A binder for the bacterial DUF2442 domain-containing protein faced a mixed chemical problem: exposed backbone needed hydrogen-bond partners, while nonpolar side chains needed covering without stranding the charged groups beside them. Every structure and binding outcome described here came from computation, and none from measurement.

The target sequence was: MPSLVAVSALPSYYLQVSYEDGTTGKVNLSHLVGQGVFSAWQDVSFFNQVKVGEFGELTWGQGIDLCPDALYLQLTGKSPEEVFPGSSLNSHA

The starting design, a 90-residue minibinder, was: GLTLEEAVKIVDEVLRARASDNVKFEYFAYIKEIKGVRFFAIFFDVRKRDENGVWHAYPFGVRIRLNDMDEEDFKEEIIEILKKYFGIDN

Backbone model:
């Protein structure tokens, strides 16, 4: 699984991201704005402070982090099973 | 430490208690080691039905450090994540 190497904020709650395998692209996070702790992103200057954290995570500080692996799947269209053999996939209705 | 199987059992328990006619969950999870730290990585797809009957999806992913974490600690962390990121209570 490639690691996140760079991130920057773009307008309209997009992120520009780059991974160590050369994968790069834009990811839309607007669907999370206003949900729980992500209400803090309504302050755009705070959203713009995103950086790569100590363990390669996306971080805004203040305990607001995202796993970059989810964004990689979103960018590449790969299934979780394709990238993570032996993972667990479950659903609850 | 916790295994993937043990962790998933707890996640399923927490999500089952919080699913409803208007809130549903899917997730994908795995264990990843980074710099000697074991993480439980989970990609949630939280689905909520609005007042007009339309479903909306809120995919997001987080990592939870597993080092020195017991089952009770892990369960509390999953509950906290749902509250913190989506305001979802029991």
């Amino acid at each position: 699984m490639p690691s996140l190497v760079a991130v920057s904020a773009l307008p309209s709650y997009y992120l520009q991201v780059s991974y160590e395998d050369g994968t790069t692209g834009k990811v839309n996070l607007s669907h999370l704005v206003g949900q729980g702790v992500f209400s803090a992103w309504q302050d755009v200057s705070f959203f713009n402070q995103v950086k790569v954290g100590e363990f390669g995570e996306l971080t805004w500080g203040q305990g607001i982090d995202l796993c970059p692996d989810a964004l990689y799947l979103q960018l590449t269209g790969k299934s979780p099973e394709e990238v993570f053999p032996g993972s667990s996939l479950n659903s609850h209705a | 430490g916790l295994t993937l199987e043990e962790a998933v059992k707890i996640v399923d328990e927490v999500l089952r208690a919080r699913a409803s006619d208007n809130v549903k969950f899917e997730y994908f999870a795995y264990i990843k080691e980074i710099k000697g730290v074991r993480f439980f990585a989970i990609f949630f797809d939280v689905r909520k039905r609005d007042e007009n009957g339309v479903w909306h999806a809120y995919p997001f992913g987080v990592r939870i450090r597993l080092n020195d974490m017991d089952e009770e600690d892990f369960k509390e962390e999953i509950i906290e994540i749902l509250k913190k990121y989506f305001g979802i209570d029991n």

Each round mutated the running best, initially the starting design. Residues belong to the binder unless marked as the target's.

Round 1 tried F28L in the first strand, where Phe28 lay against target Pro80, Phe84, Ser87 and Leu89. Predicted binding remained about the same, and the mutation was not kept. Leucine still reached target Pro80 and Phe84, suggesting that a smaller nonpolar group sufficed.

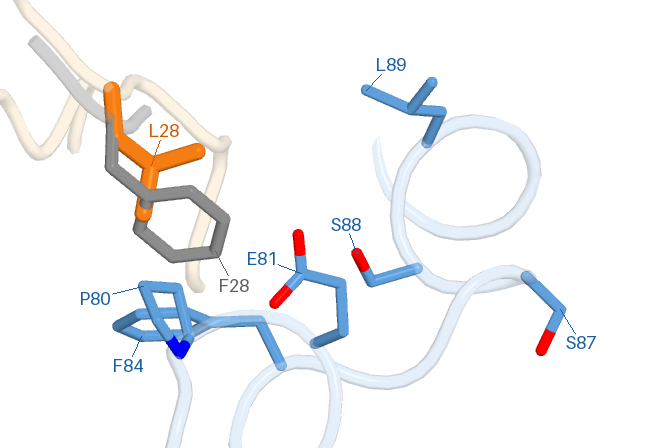
F28L is shown near target Pro80, Phe84 and Leu89, with the old side chain gray, the new one orange and target residues blue. Only one of the repeated predictions is pictured each time, with dashes for its possible hydrogen bonds; some don't hold up in repeat predictions, and the text doesn't count them.

Round 2 tried D12E+A29R+F60Y. Asp12, in the first helix, hydrogen-bonded to target Asn90 and His92; Ala29 paired its backbone with target Ser88; and Phe60, in the third strand, contacted target Leu32 and Leu66. The swap left a far weaker predicted binder and was discarded. Glu12 kept its bonds, but Arg29 lost the pairing and Tyr60 traded target Leu32 for Phe38. Disturbed strand pairing or a hydroxyl in nonpolar surroundings could have been responsible.

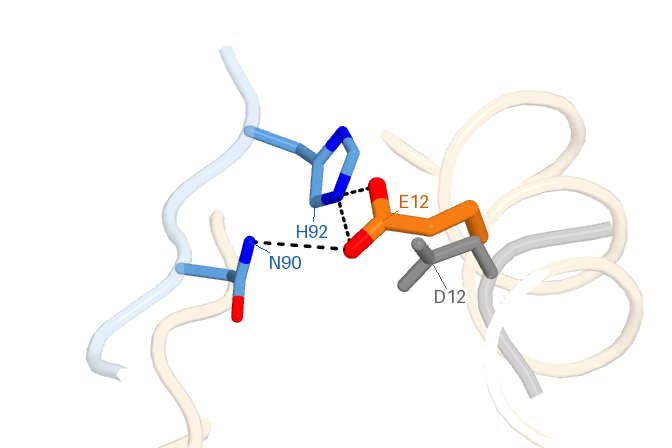
D12E is shown with target Asn90 and His92.

Round 3 tried K24R+G61A+R63Q. Lys24 touched target Ala93, and Gly61 paired with the backbone of target Cys67. Arg63 bonded to the backbone of target Phe55, lay against target Cys67 and Pro68, and formed a salt bridge with target Asp69. Grafting these on greatly improved the modelled grip, giving a new running best. Arg24 and Ala61 preserved their contacts, while Gln63 kept only its hydrogen bond. The contacts did not explain the gain, although alanine may have stiffened the third strand.

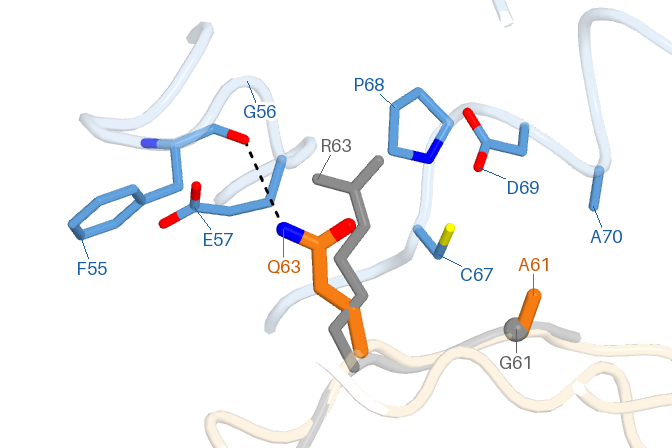
R63Q and G61A are shown with target Phe55, Cys67, Pro68 and Asp69.

Round 4 tried F25H, at a first-strand residue that paired with and rested against target His92. Introducing it lowered predicted affinity, and it was dropped. The backbone bond survived, but elsewhere Lys48 lost target Gln35 and Phe60 lost target Leu66. The more polar ring may have supported the strand less well.

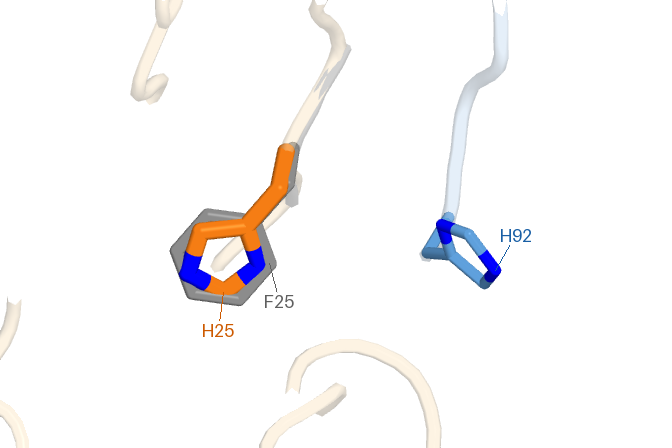
F25H is shown with target His92.

Round 5 tried F86M in the second helix, where Phe86 contacted target Leu32 and Gln35. Tighter binding was computed, and this design became the running best. Met86 kept target Gln35 and reached Phe38 instead of Leu32. A flexible nonpolar chain probably fitted this patch better than a rigid ring.

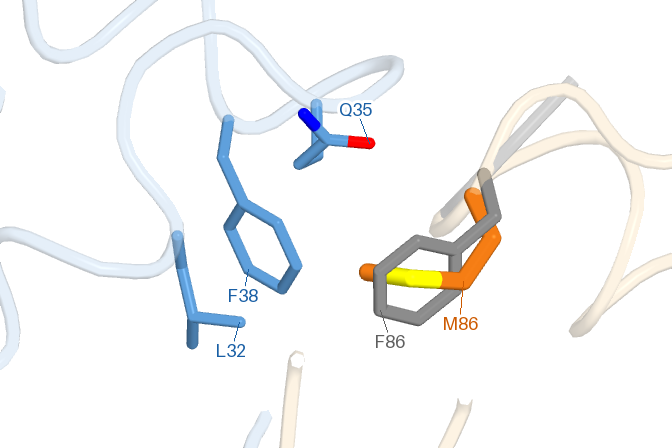
F86M is shown with target Leu32, Gln35 and Phe38.

Round 6 tried I34V+F43M+Q63M. Ile34 touched target Phe55, Phe43 in the second strand covered target Asp69, Ala70 and Leu73, and Gln63 bonded to the backbone of target Phe55. Predicted binding was essentially unchanged, so the running best stood. Val34 and Met43 kept the same partners, and packing of Met63 on target Cys67 perhaps offset the lost hydrogen bond.

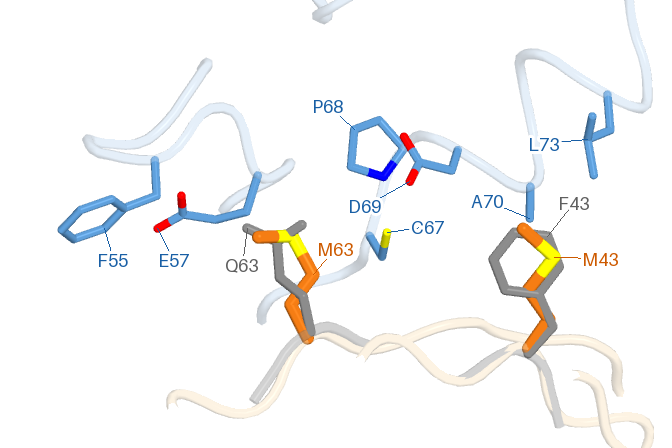
F43M and Q63M are shown with target Phe55, Cys67, Ala70 and Leu73.

Round 7 tried D12E alone, lengthening the acid that bonded to target Asn90 and His92. The swap left an equally good predicted binder and was not kept. Glu12 bonded to target Ser91 instead, so the loss in round 2 more likely involved A29R or F60Y.

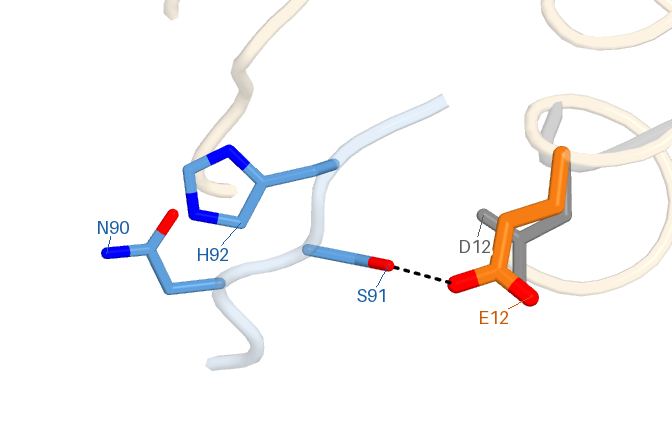
D12E is shown with target Asn90, Ser91 and His92.

Round 8 tried F25I+Y30F+F39Y. Phe25 paired with target His92, Tyr30 bonded to target Asp69 and touched target Phe84, and Phe39 met target Phe55. The graft left the modelled grip about the same and was set aside. Ile25 paired with target Ala93, Phe30 kept its packing without the hydrogen bond, and Tyr39 still met target Phe55. Nonpolar bulk seemed to matter more than the hydroxyls.

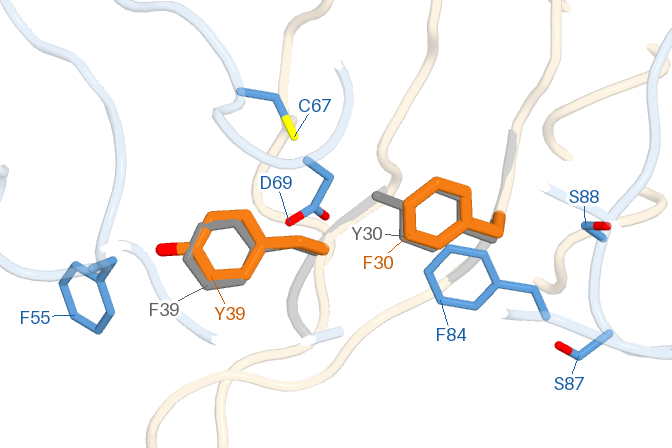
Y30F and F39Y are shown with target Phe55, Asp69 and Phe84.

Round 9 tried Y27F+K32Y+K48I. Tyr27 paired with target Asn90, Lys32 formed a salt bridge with target Asp69, and Lys48 bonded to target Gln35. Introducing the set reduced predicted affinity, and it was discarded. Phe27 shifted its pairing to target Ser91, while Tyr32 and Ile48 found no stable partners. Lost polar contacts or the slipped strand could have accounted for the decline.

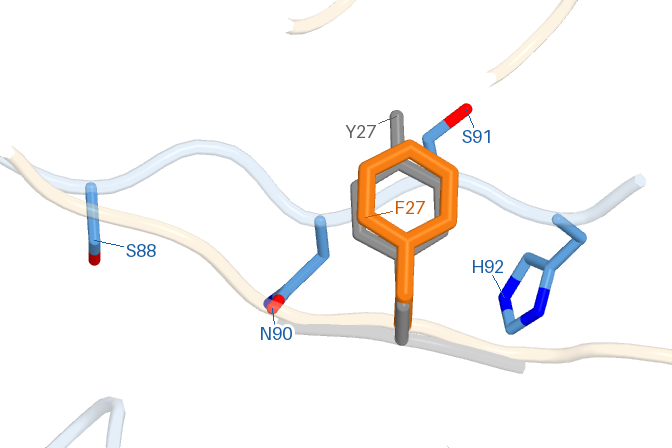
Y27F is shown with target Asn90 and Ser91.

Round 10 tried F28L+A57D+R65K. Phe28 covered target Pro80, Phe84 and Leu89, while Ala57 and Arg65 only grazed target His31 and Phe55, respectively. Computed binding was about unaltered, and nothing was kept. Leu28 contacted target Pro80, Ser87 and Leu89, Asp57 had no lasting contact, and Lys65 leaned on target Phe55. Leucine again appeared adequate at position 28.

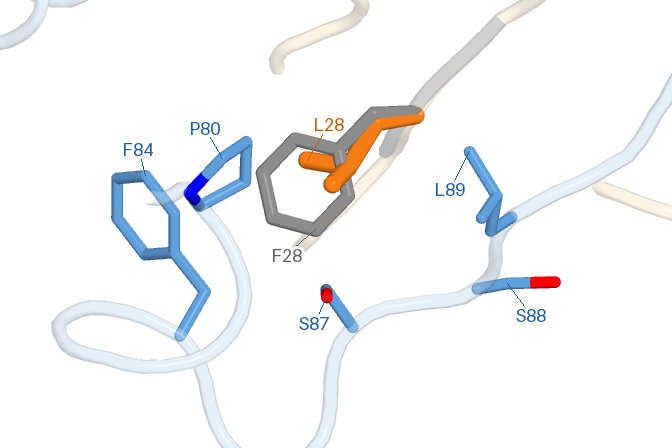
F28L is shown with target Pro80, Ser87 and Leu89.

Round 11 tried A41G in the second strand, where Ala41 brushed target Cys67. Predicted binding held level, and the running best stood. Glycine made no steady contact, implying that the methyl group had contributed little.

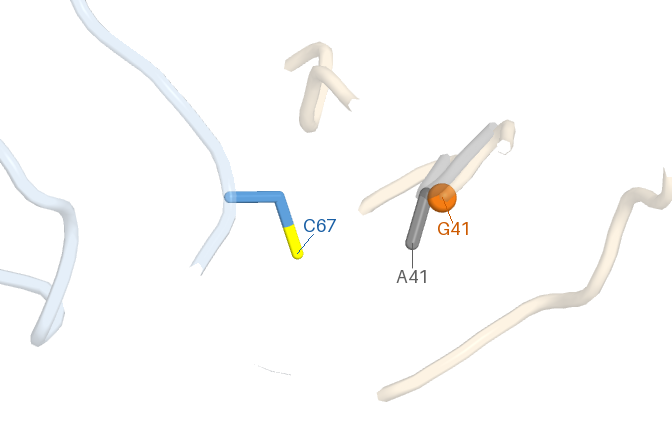
A41G is shown with target Cys67.

Round 12 tried S20K+A61E+K84R. Ser20, in a loop, grazed target Ala93; Ala61 paired with target Cys67; and Lys84, in the second helix, bonded to the backbones of target Val37 and Gly63. The swap left a comparable predicted binder and was not kept. Lys20 had no partner, and Arg84 added a bond to target Gln62. Glu61 gained a bond to target Ala70 but approached target Asp69, so charge repulsion may have cancelled any benefit.

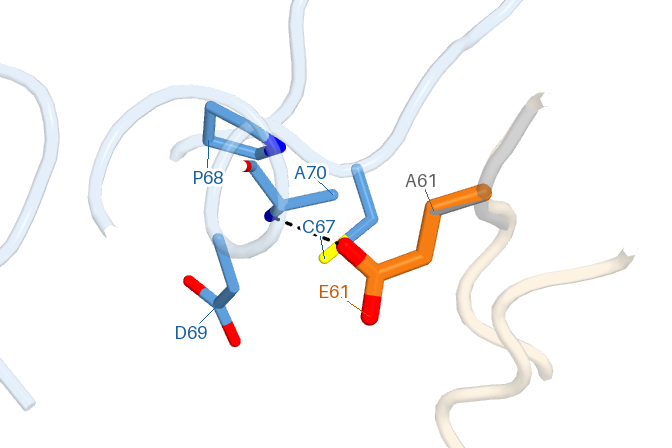
A61E is shown with target Cys67, Asp69 and Ala70.

Round 13 tried F43L, shrinking the residue that covered target Asp69, Ala70 and Leu73. This graft scarcely changed the modelled grip and was set aside. Leu43 touched only target Ala70, suggesting that the ring's wider reach was dispensable.

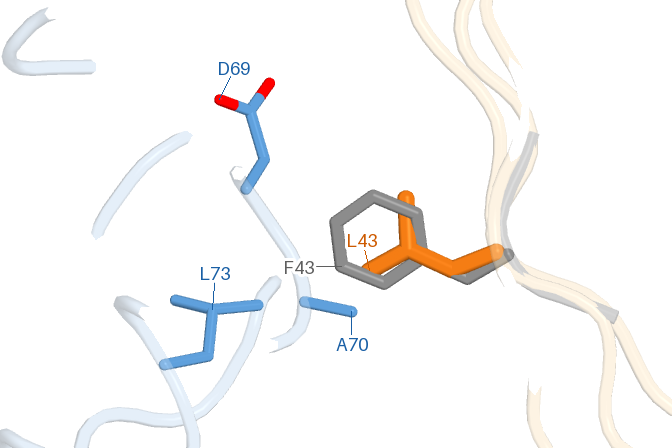
F43L is shown with target Asp69, Ala70 and Leu73.

Round 14 tried K84M, where lysine lay against target Val37 and bonded to target Val37 and Gly63. Introducing methionine maintained predicted affinity, and the running best stood. Only the bond to target Gly63 vanished, so the lysine's charge was probably unnecessary.

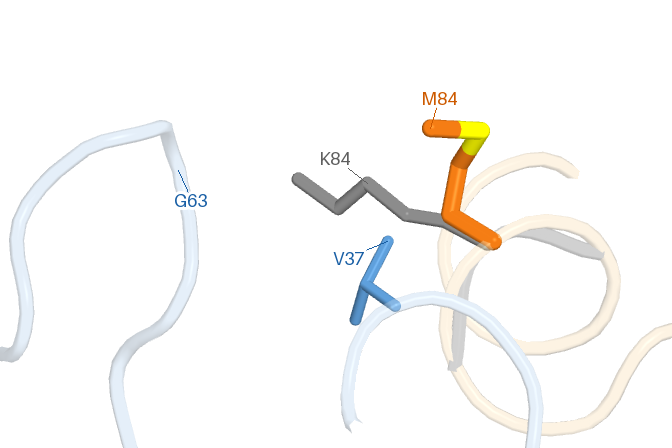
K84M is shown with target Val37 and Gly63.

Round 15 tried A19M, at a loop residue touching target His92 and Ala93. Computed binding stayed similar, and the mutation was dropped. Met19 touched only target Ala93, and the end of the target chain apparently offered little for extra bulk to cover.

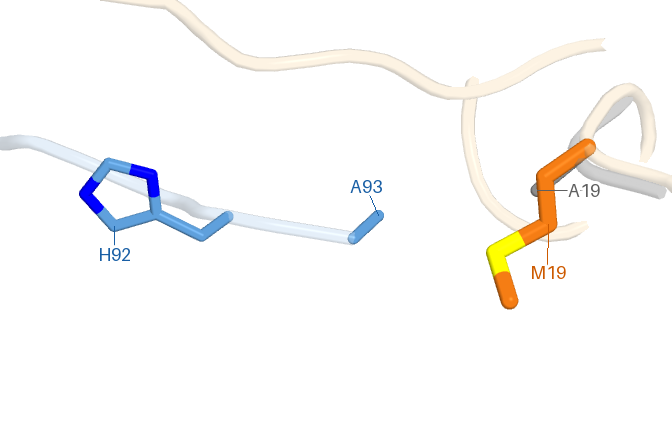
A19M is shown with target His92 and Ala93.

Round 16 tried Y27Q, where tyrosine paired with and lay against target Asn90. Predicted binding persisted at about the same level, and the mutation was not kept. Glutamine preserved both interactions, suggesting that backbone pairing mattered more than the ring.

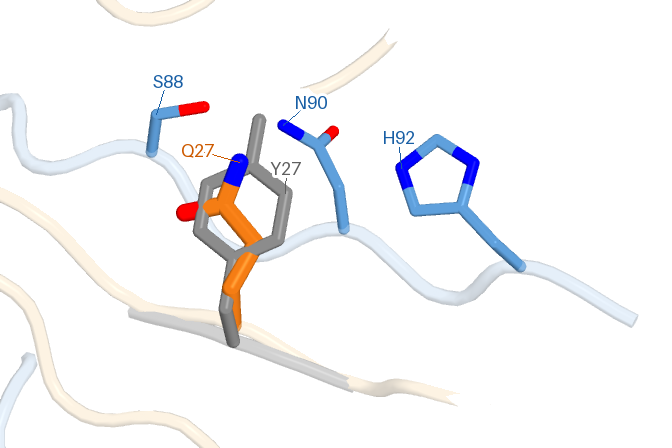
Y27Q is shown with target Ser88, Asn90 and His92.

Round 17 tried A29E+Y30L+Q63K. Ala29 paired with target Ser88, Tyr30 engaged target Asp69 and Phe84, and Gln63 bonded to target Phe55. The swap left a weaker predicted binder and was discarded. Glu29 lost the pairing and bonded to target Asn90, Leu30 lost target Asp69, and Lys63 kept its bond while adding contact with target Cys67. As in round 2, a large charged residue at position 29 may have disrupted the strand, though this was not isolated.

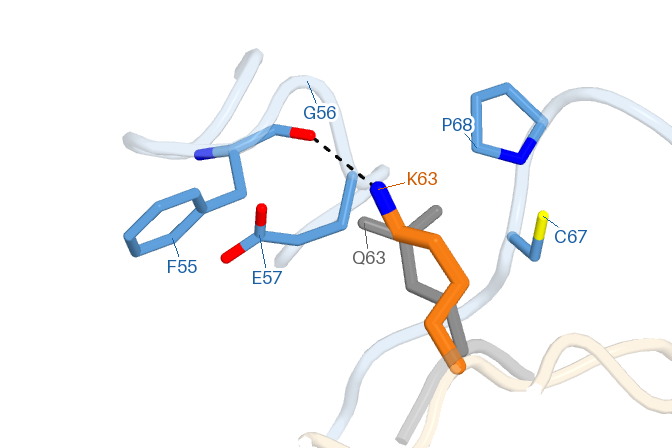
Q63K is shown with target Phe55, Cys67 and Pro68.

Round 18 tried F25Q+F28E+K32Y. Phe25 paired with target His92, Phe28 covered target Pro80, Phe84 and Leu89, and Lys32 bridged to target Asp69. Grafting these on greatly loosened the modelled grip, and they were discarded. Gln25 lost its pairing and Tyr32 had no stable partner. Glu28 kept only target Pro80 and sat near target Glu81. A repelled charge on a nonpolar patch was plausibly costly, but all three mutations could have contributed.

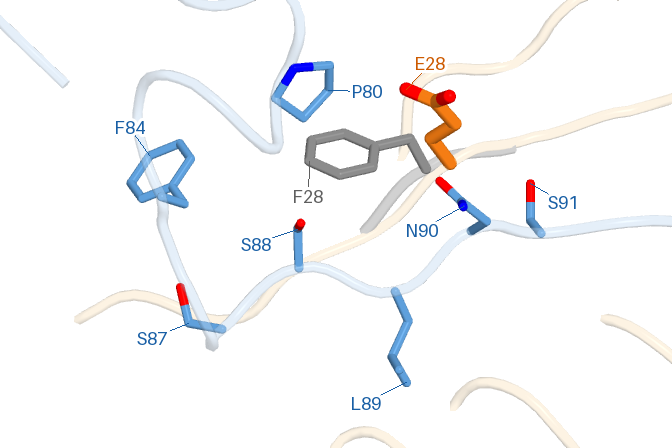
F28E is shown with target Pro80, Phe84 and Leu89.

The overall best was the round 5 design, carrying K24R+G61A+R63Q+F86M. It had a confidently modelled interface and was predicted to bind far better than the start.

Its sequence was: GLTLEEAVKIVDEVLRARASDNVRFEYFAYIKEIKGVRFFAIFFDVRKRDENGVWHAYPFAVQIRLNDMDEEDFKEEIIEILKKYMGIDN

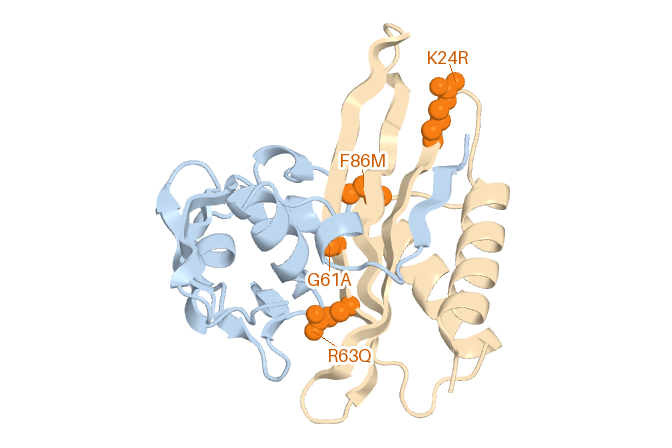
The final complex is shown with the target pale blue, the binder pale orange and side chains differing from the start as orange spheres.

The predictions favored a binder whose positions 25, 27 and 29 paired with the backbone of target His92, Asn90 and Ser88, and whose position 61 paired with target Cys67. They favored nonpolar side chains at 25 and 28, with the latter covering the patch around target Pro80, and methionine at 86 against target Phe38. Nonpolar residues at 34, 37 and 39 covered target Phe55, Phe60 met target Leu32 and Leu66, and Tyr85 met target Val37 and Phe38. Alanine at 61 and glutamine at 63 were favored only as a set with Arg24, while positions 19, 41, 43 and 84 tolerated the changes tried.

The predictions argued directly against histidine at 25. More tentatively, because the mutations came in groups, they argued against large charged residues at 29, an acid at 28, tyrosine at 60, and giving up the salt bridge between Lys32 and target Asp69.